User: The target is a PPM-type phosphatase domain-containing protein from Chryseobacterium.

Target sequence: MYKEFGLWKEYGEKYQNFPSVNLYINEEVNALYDKDKLINYLNSGGIAAATSALNFPHIFTKEIRSGSFLILTDGIWSWPNDLPEYILNYNVIVPNDWYDYIIKNKYQISQEIKDLHKNVDWSS

Starting minibinder: MSLEEILEEIAKFLEKLSDMDKGKSDKILFMLISSYFDVINPDGSLKVEDVKNDPEKGIIRVKINGKWYEYKYDEKEKKYKLIN

Backbone model:
């Protein structure tokens, strides 16, 4: 089971039992990130789930996002595909143990994980 | 759609999810199942309130209008079956 991150109560009324993104806003820690490497890592995750039927709002602007909502993975953690924008633009941080793992692995995700989507029926 | 029909559609949806990567957390399953449920029950008469995954037992529990429904994975048939 993946350790999940980036699923927020701010997505809507039915997600009130999810943690608030406000617990993970930290300008000082965020400023220390190598943003180019971190964002490239998060965008290169393997696709663990996808649906076009989900219309999740942007959690800060509340605008409805176009395109698919994707759950990505590095084989240990999973996250939604909107997480990179929040890190870039809203001072969102990730759990420290996950960031340490990413650095230890030199911002690389295995090709096996990147290829997860090739074995899945996406018609749902 | 009747509750019985909805519960059967959930079982079919869980089978599709089991063909995907099995590393999904309770929160991911809740988002997926709840969003699917809203499509098949658009009048809002029933609502998915919670999902709990027990992968060691092969059971996914879905709470609908205050009641827990348990889906057990049958390894021979590769299907989820309602057990309560």
């Amino acid at each position: 089971m993946y350790k999940e991150f980036g699923l927020w109560k701010e997505y809507g009324e039915k997600y009130q039992n999810f943690p608030s993104v406000n617990l993970y806003i930290n300008e000082e820690v965020n400023a220390l990130y190598d943003k180019d490497k971190l964002i490239n890592y998060l965008n290169s995750g393997g696709i663990a789930a996808a649906t076009s039927a989900l219309n999740f709002p942007h959690i800060f602007t509340k605008e409805i996002r176009s395109g698919s909502f994707l759950i990505l993975t590095d084989g240990i953690w999973s996250w939604p595909n909107d997480l990179p924008e929040y890190i870039l633009n809203y001072n969102v941080i990730v759990p420290n143990d996950w960031y340490d793992y990413i650095i230890k692995n030199k911002y690389q995700i295995s090709q096996e994980i990147k290829d997860l989507h090739k074995n899945v029926d996406w018609s749902s | 759609m009747s509750l019985e029909e909805i519960l059967e559609e959930i079982a079919k949806f869980l089978e599709k999810l089991s063909d995907m990567d099995k590393g999904k957390s309770d929160k991911i399953l809740f988002m997926l199942i709840s969003s699917y449920f809203d499509v098949i029950n658009p009048d809002g008469s029933l609502k998915v309130e919670d999902v709990k995954n027990d992968p060691e037992k092969g059971i996914i529990r879905v709470k609908i209008n205050g009641k827990w429904y348990e889906y057990k994975y049958d390894e021979k048939e590769k299907k989820y079956k309602l057990i309560n």

Expert: Every binding verdict here rests on predicted structures, so structures and outcomes alike are computed, not measured.

User: If the binder's F13I/F30W variant were made, would it lose grip on the target?

Expert: Yes, its predicted grip loosens greatly. In the starting design, our baseline, Phe30 in helix 2 rests against target Tyr15 and Phe18, while Phe13 in helix 1 only grazes target Ser124. The candidate has no reliable pose. Tryptophan may be too bulky for that aromatic patch, but either swap could be responsible.

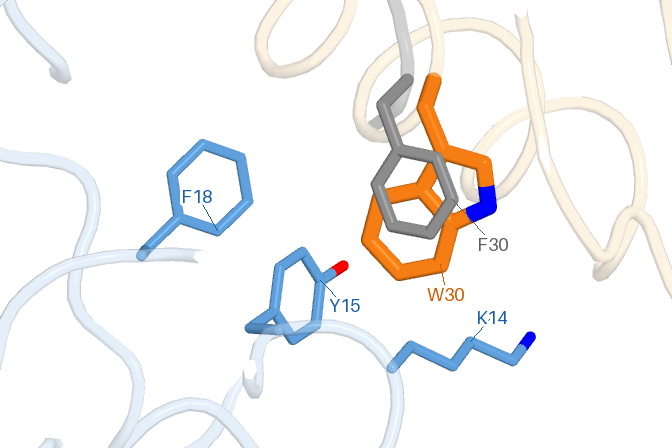
F30W near target Lys14, Tyr15 and Phe18, with the old side chain gray, the new one orange and target residues blue. These views use one predicted model apiece and draw its polar contacts as dashes; the description keeps to bonds found in a majority of the models.

User: Would G23D/S35D bind less well than the baseline?

Expert: Yes, far less well, the prediction says. The binder's loop residue Gly23 makes a backbone hydrogen bond with target Tyr2, and its Ser35 in helix 2 brushes target Tyr15 and Phe56. No dependable pose emerges, perhaps because aspartate strains the loop or puts charge beside aromatic rings.

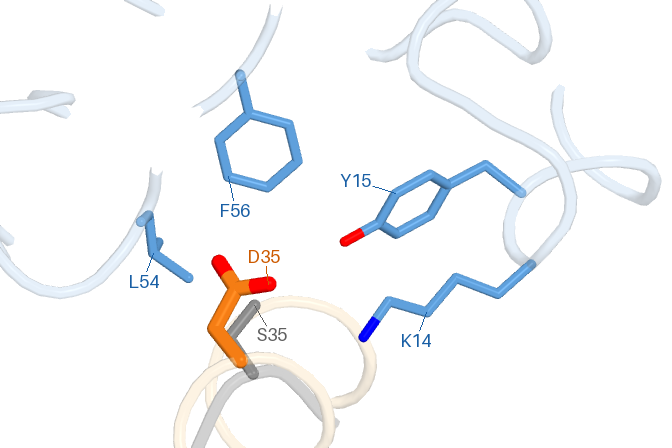
S35D laid onto the baseline pose, near target Tyr15, Leu54 and Phe56.

User: Tag I28A/F30E as better, worse or a tie.

Expert: Worse, by a wide predicted margin. Binder Ile28 in helix 2 sits against target Ile71, and binder Phe30 covers the aromatic patch. The candidate cannot be placed with confidence, plausibly because both swaps remove hydrophobic surface.

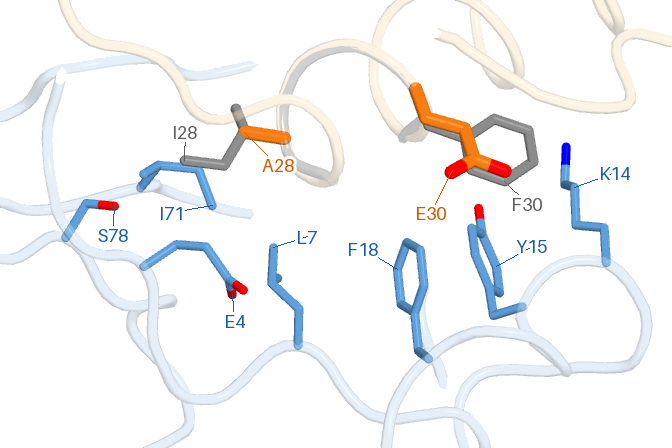
I28A/F30E laid onto the baseline pose, near target Tyr15, Phe18 and Ile71.

User: Is binding diminished in K16S/G23I?

Expert: Yes, predicted binding is diminished. Binder Lys16 in helix 1 hydrogen-bonds to the backbone of target Ser123, which serine may not reach, and branched isoleucine may hinder the loop's pairing with target Tyr2. The new pose is too uncertain to confirm either idea.

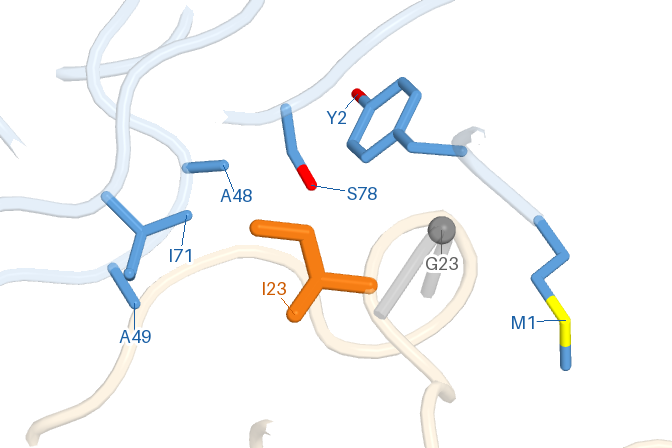
G23I near target Met1, Tyr2 and Ala48.

User: What's the effect of I28V/S35A on binding?

Expert: Negative, and strongly so in the prediction. Valine shortens the side chain that meets target Ile71, while alanine removes a hydroxyl near target Tyr15. With no trustworthy pose, the contacts don't explain why such small trims cost so much.

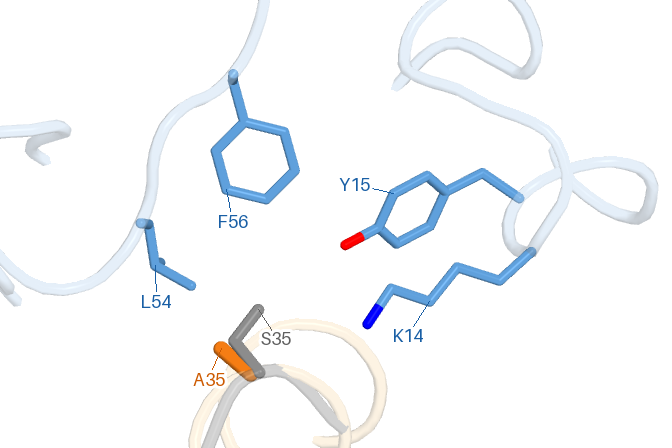
S35A laid onto the baseline pose, near target Tyr15, Leu54 and Phe56.

User: Describe how S18K/K24Q binds compared with the baseline.

Expert: It is predicted to bind about as well. In the binder's loop, Gln24 keeps the hydrogen bond that Lys24 makes to the backbone of target Ala48, and position 18 has no steady contact either way. Binder Met20 gains packing against target Ala48, but the baseline stays.

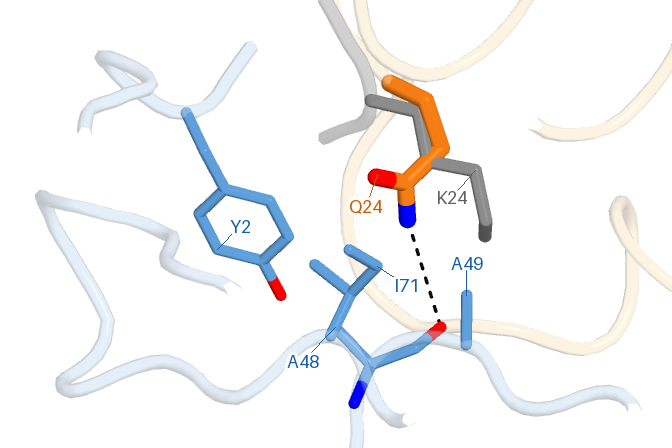
K24Q near target Tyr2, Ala48 and Ala49.

User: If M31V/S35T were made, would it lose grip?

Expert: Yes, its modelled grip loosens sharply. Binder Met31 in helix 2 reaches among target Leu7, Phe18, Phe56 and Phe69. The candidate finds no convincing pose. Valine is probably too short for that pocket, and both new residues branch near the backbone, which helices tend to dislike.

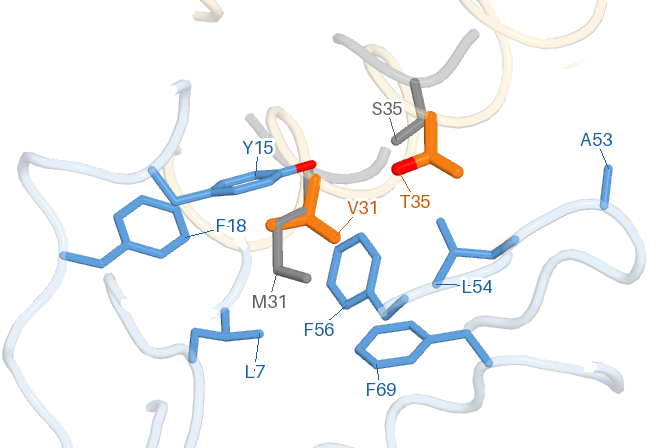
M31V/S35T near target Leu7, Phe18, Phe56 and Phe69.

User: Would K24N/V39K bind less well than the baseline?

Expert: No, it is predicted to bind far better, and it becomes the baseline. Binder Asn24 keeps the hydrogen bond to target Ala48 and also packs against it. In helix 2, Val39 has no steady contact, whereas Lys39 reaches the backbone of target Ala53 with a hydrogen bond. Either swap, or both, may seat the binder better.

Elsewhere, binder Ile28 and Leu32 gain packing with target Leu7 and Phe69 respectively, and binder Ser35 hydrogen-bonds to target Tyr15. Binder Met20 leaves target Val120, and binder Ser34 loses a hydrogen bond to target Lys14.

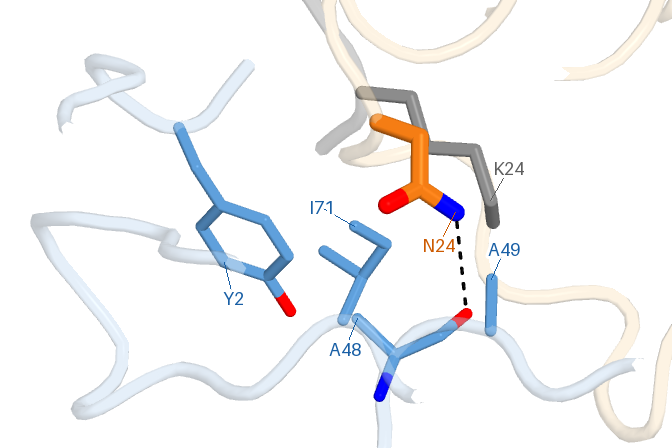
K24N near target Tyr2, Ala48 and Ala49.

User: Tag S18G/D74N as better, worse or a tie.

Expert: Better, by prediction, so both swaps join the baseline. Binder position 18 only skims the target before and after, and position 74 in strand 3 makes no steady contact. However, binder Leu17 gains a backbone hydrogen bond with target Ala50. Glycine's flexibility may let its neighbor settle there, though the swaps are not tested separately.

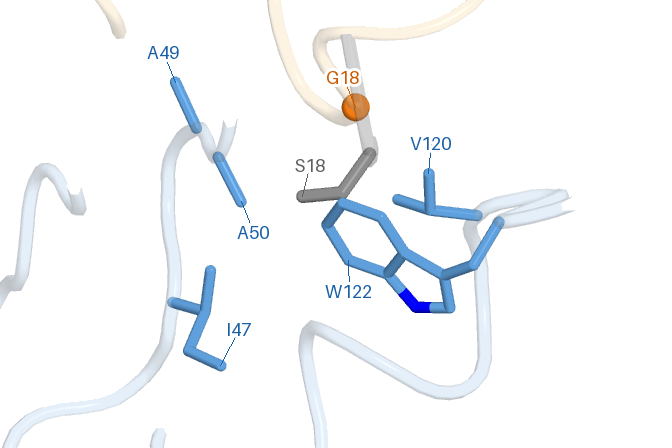
S18G near target Ala49, Ala50 and Val120.

User: Is binding diminished in K22H/S34D?

Expert: Yes, computed binding is greatly diminished. Binder position 34 in helix 2 trades a backbone hydrogen bond to target Lys14 for packing and a salt bridge with it, while loop position 22 loses a faint touch on target Met1. Despite some new packing, binder Leu17, Ile28 and Phe30 lose their respective contacts with target Ala50, Leu7 and Phe18, which may outweigh the added charge pair.

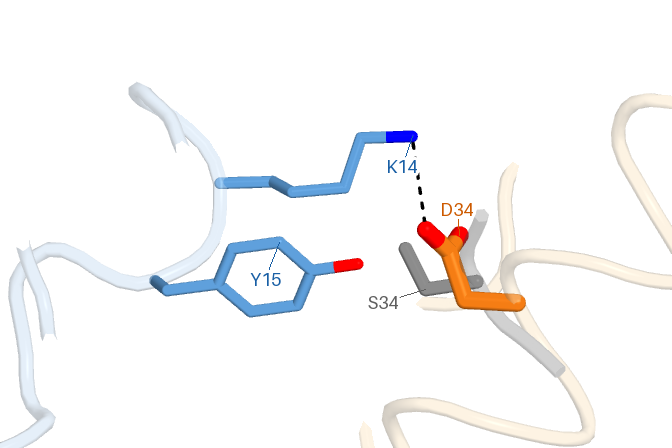
S34D near target Lys14 and Tyr15.

User: What's the effect of K27R/M31I?

Expert: Negative, with a large predicted drop. In helix 2, binder Arg27 keeps lysine's salt bridge to target Glu4 and adds a hydrogen bond to the backbone of target Asn17. Binder Ile31 gives up methionine's contacts with target Tyr11, Phe56 and Phe69, picking up target Lys14 and Leu54. Poorer filling of the pocket is a likely cause, though binder Leu17 also loses its backbone bond.

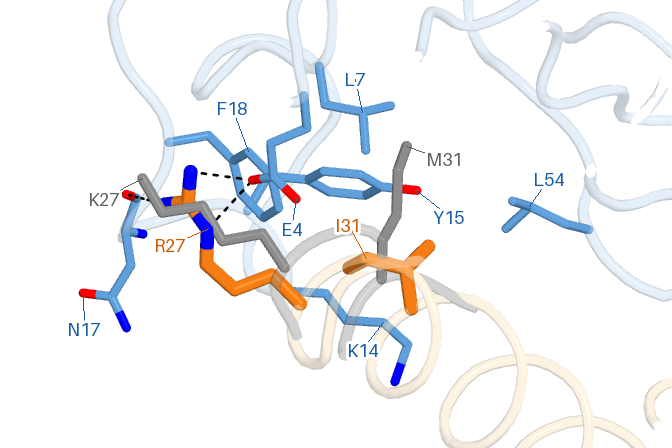
K27R/M31I near target Glu4, Tyr15, Asn17 and Phe18.

User: Describe how G23Q/N24F binds compared with the baseline.

Expert: It is expected to bind more weakly. Binder Gln23 retains the backbone pairing with target Tyr2 and adds a hydrogen bond to target Met1. Binder Phe24 lies against target Tyr2, Ala48 and Ala49, but its ring cannot replace asparagine's hydrogen bond, and binder Leu17's bond disappears too. Extra packing seems a poor substitute for those links.

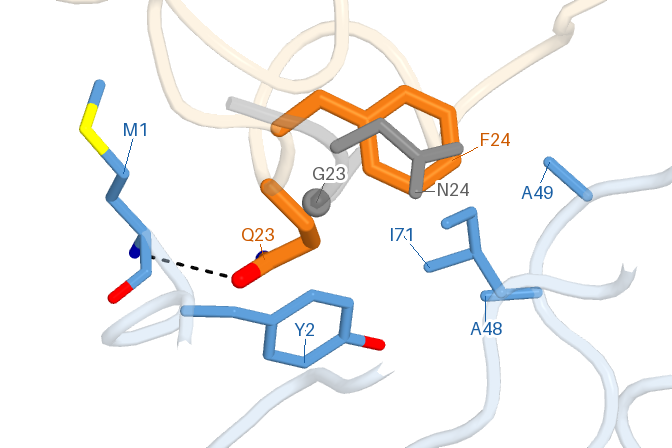
G23Q/N24F near target Met1, Tyr2, Ala48 and Ala49.

User: If K27L/L32M were made, would it lose grip?

Expert: Yes, its predicted grip is far looser, and it takes a different pose. Binder Leu27 cannot form the salt bridge to target Glu4 and lies among target Tyr15, Phe18 and Phe56. Position 32, also in helix 2, moves from target Phe69 to target Tyr2 and Ala48. The lost charge pair may help align the helix.

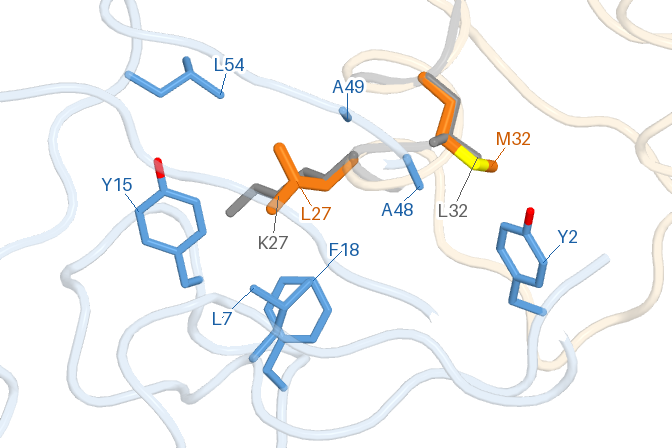
K27L/L32M with the old binder laid onto the new pose, near target Tyr2, Tyr15, Phe18 and Ala48.

User: Would D26V/S35V bind less well than the baseline?

Expert: Yes, much less well in the prediction. Binder position 26 in helix 2 just grazes target Met1 either way. Binder Val35 meets target Asn55 and Phe56 but lacks serine's hydrogen bond to target Tyr15. The pose shifts and binder Leu17's bond breaks. The missing hydroxyl or the added bulk may be to blame.

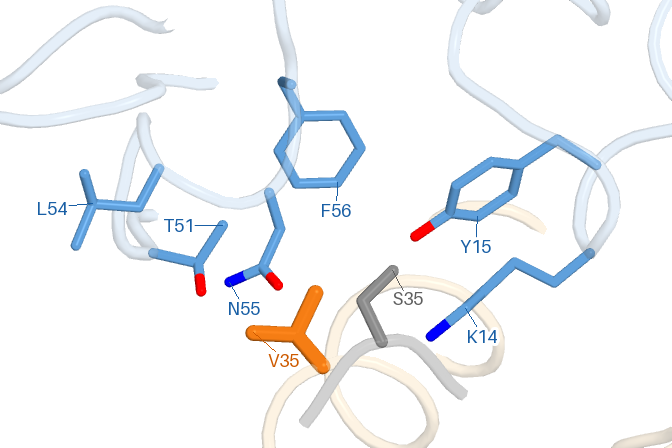
S35V near target Tyr15, Asn55 and Phe56.

User: Tag F13Y/K22R as better, worse or a tie.

Expert: A predicted tie, so the baseline stays. Binder Tyr13 firms up a light contact with target Thr51, while position 22 trades a glancing touch on target Met1 for one on target Val120. These conservative swaps appear to be tolerated at the edge of the interface.

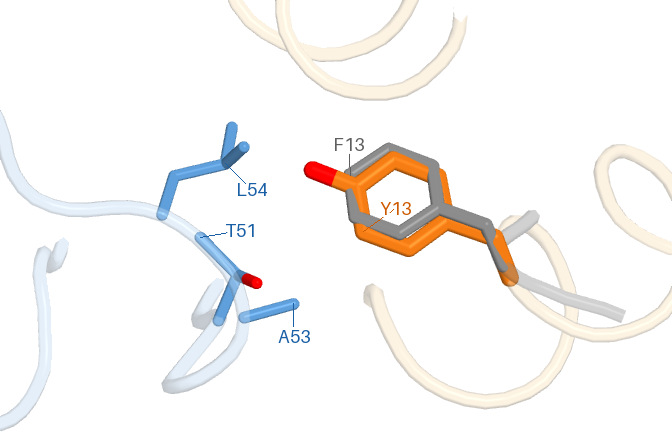
F13Y near target Thr51, Ala53 and Leu54.

User: Is binding diminished in N24L/P55W?

Expert: Yes, modelled binding is diminished. Binder Leu24 nestles against target Ala48 and Ile71 but, like phenylalanine, offers no side-chain hydrogen bond. In another binder loop, Trp55 loses proline's contact with target Met1. Binder Leu17's bond also goes, so several losses may contribute.

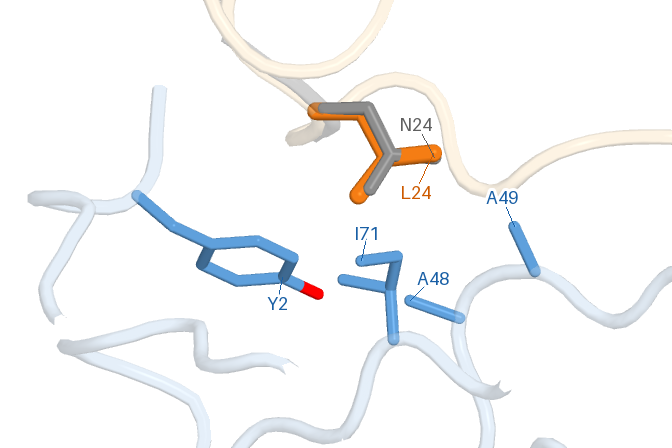
N24L near target Ala48, Ala49 and Ile71.

User: Which design comes out best, and what does this target want?

Expert: The best candidate carries S18G/K24N/V39K/D74N. It is predicted to bind far better than the start, with a confidently modelled interface.

Final sequence: MSLEEILEEIAKFLEKLGDMDKGNSDKILFMLISSYFDKINPDGSLKVEDVKNDPEKGIIRVKINGKWYEYKYNEKEKKYKLIN

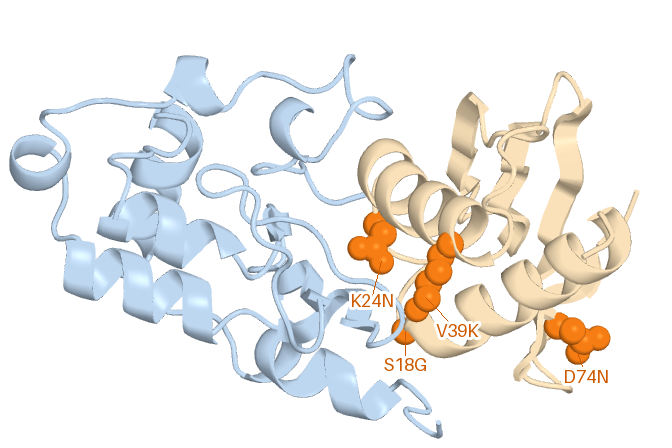
The final complex, with the target pale blue, the binder pale orange and side chains that differ from the start as orange spheres.

The predictions favor a hydrophobic face on binder helix 2, where Ile28, Phe30, a long, unbranched Met31 and Leu32 cover target Leu7, Tyr15, Phe18, Phe56, Phe69 and Ile71. Around it, binder Lys27 and Asp38 pair with target Glu4 and Lys14, a small, polar Ser35 bonds to target Tyr15, and Lys39 reaches the backbone of target Ala53.

They also favor hydrogen bonds to the target's backbone in and beside the binder's loop. Binder Leu17, Asp19 and Gly23 pair with target Ala50, Ala48 and Tyr2 respectively, perhaps helped by Gly18, and position 24 suits a hydrogen-bond donor such as asparagine.

Candidates fare worse in the predictions when they shrink binder Ile28, branch position 31, make position 24 or 27 hydrophobic, put aspartate at 34, or replace Gly23, Phe30 or Ser35. Because every candidate pairs two swaps, these single-position preferences remain inferences.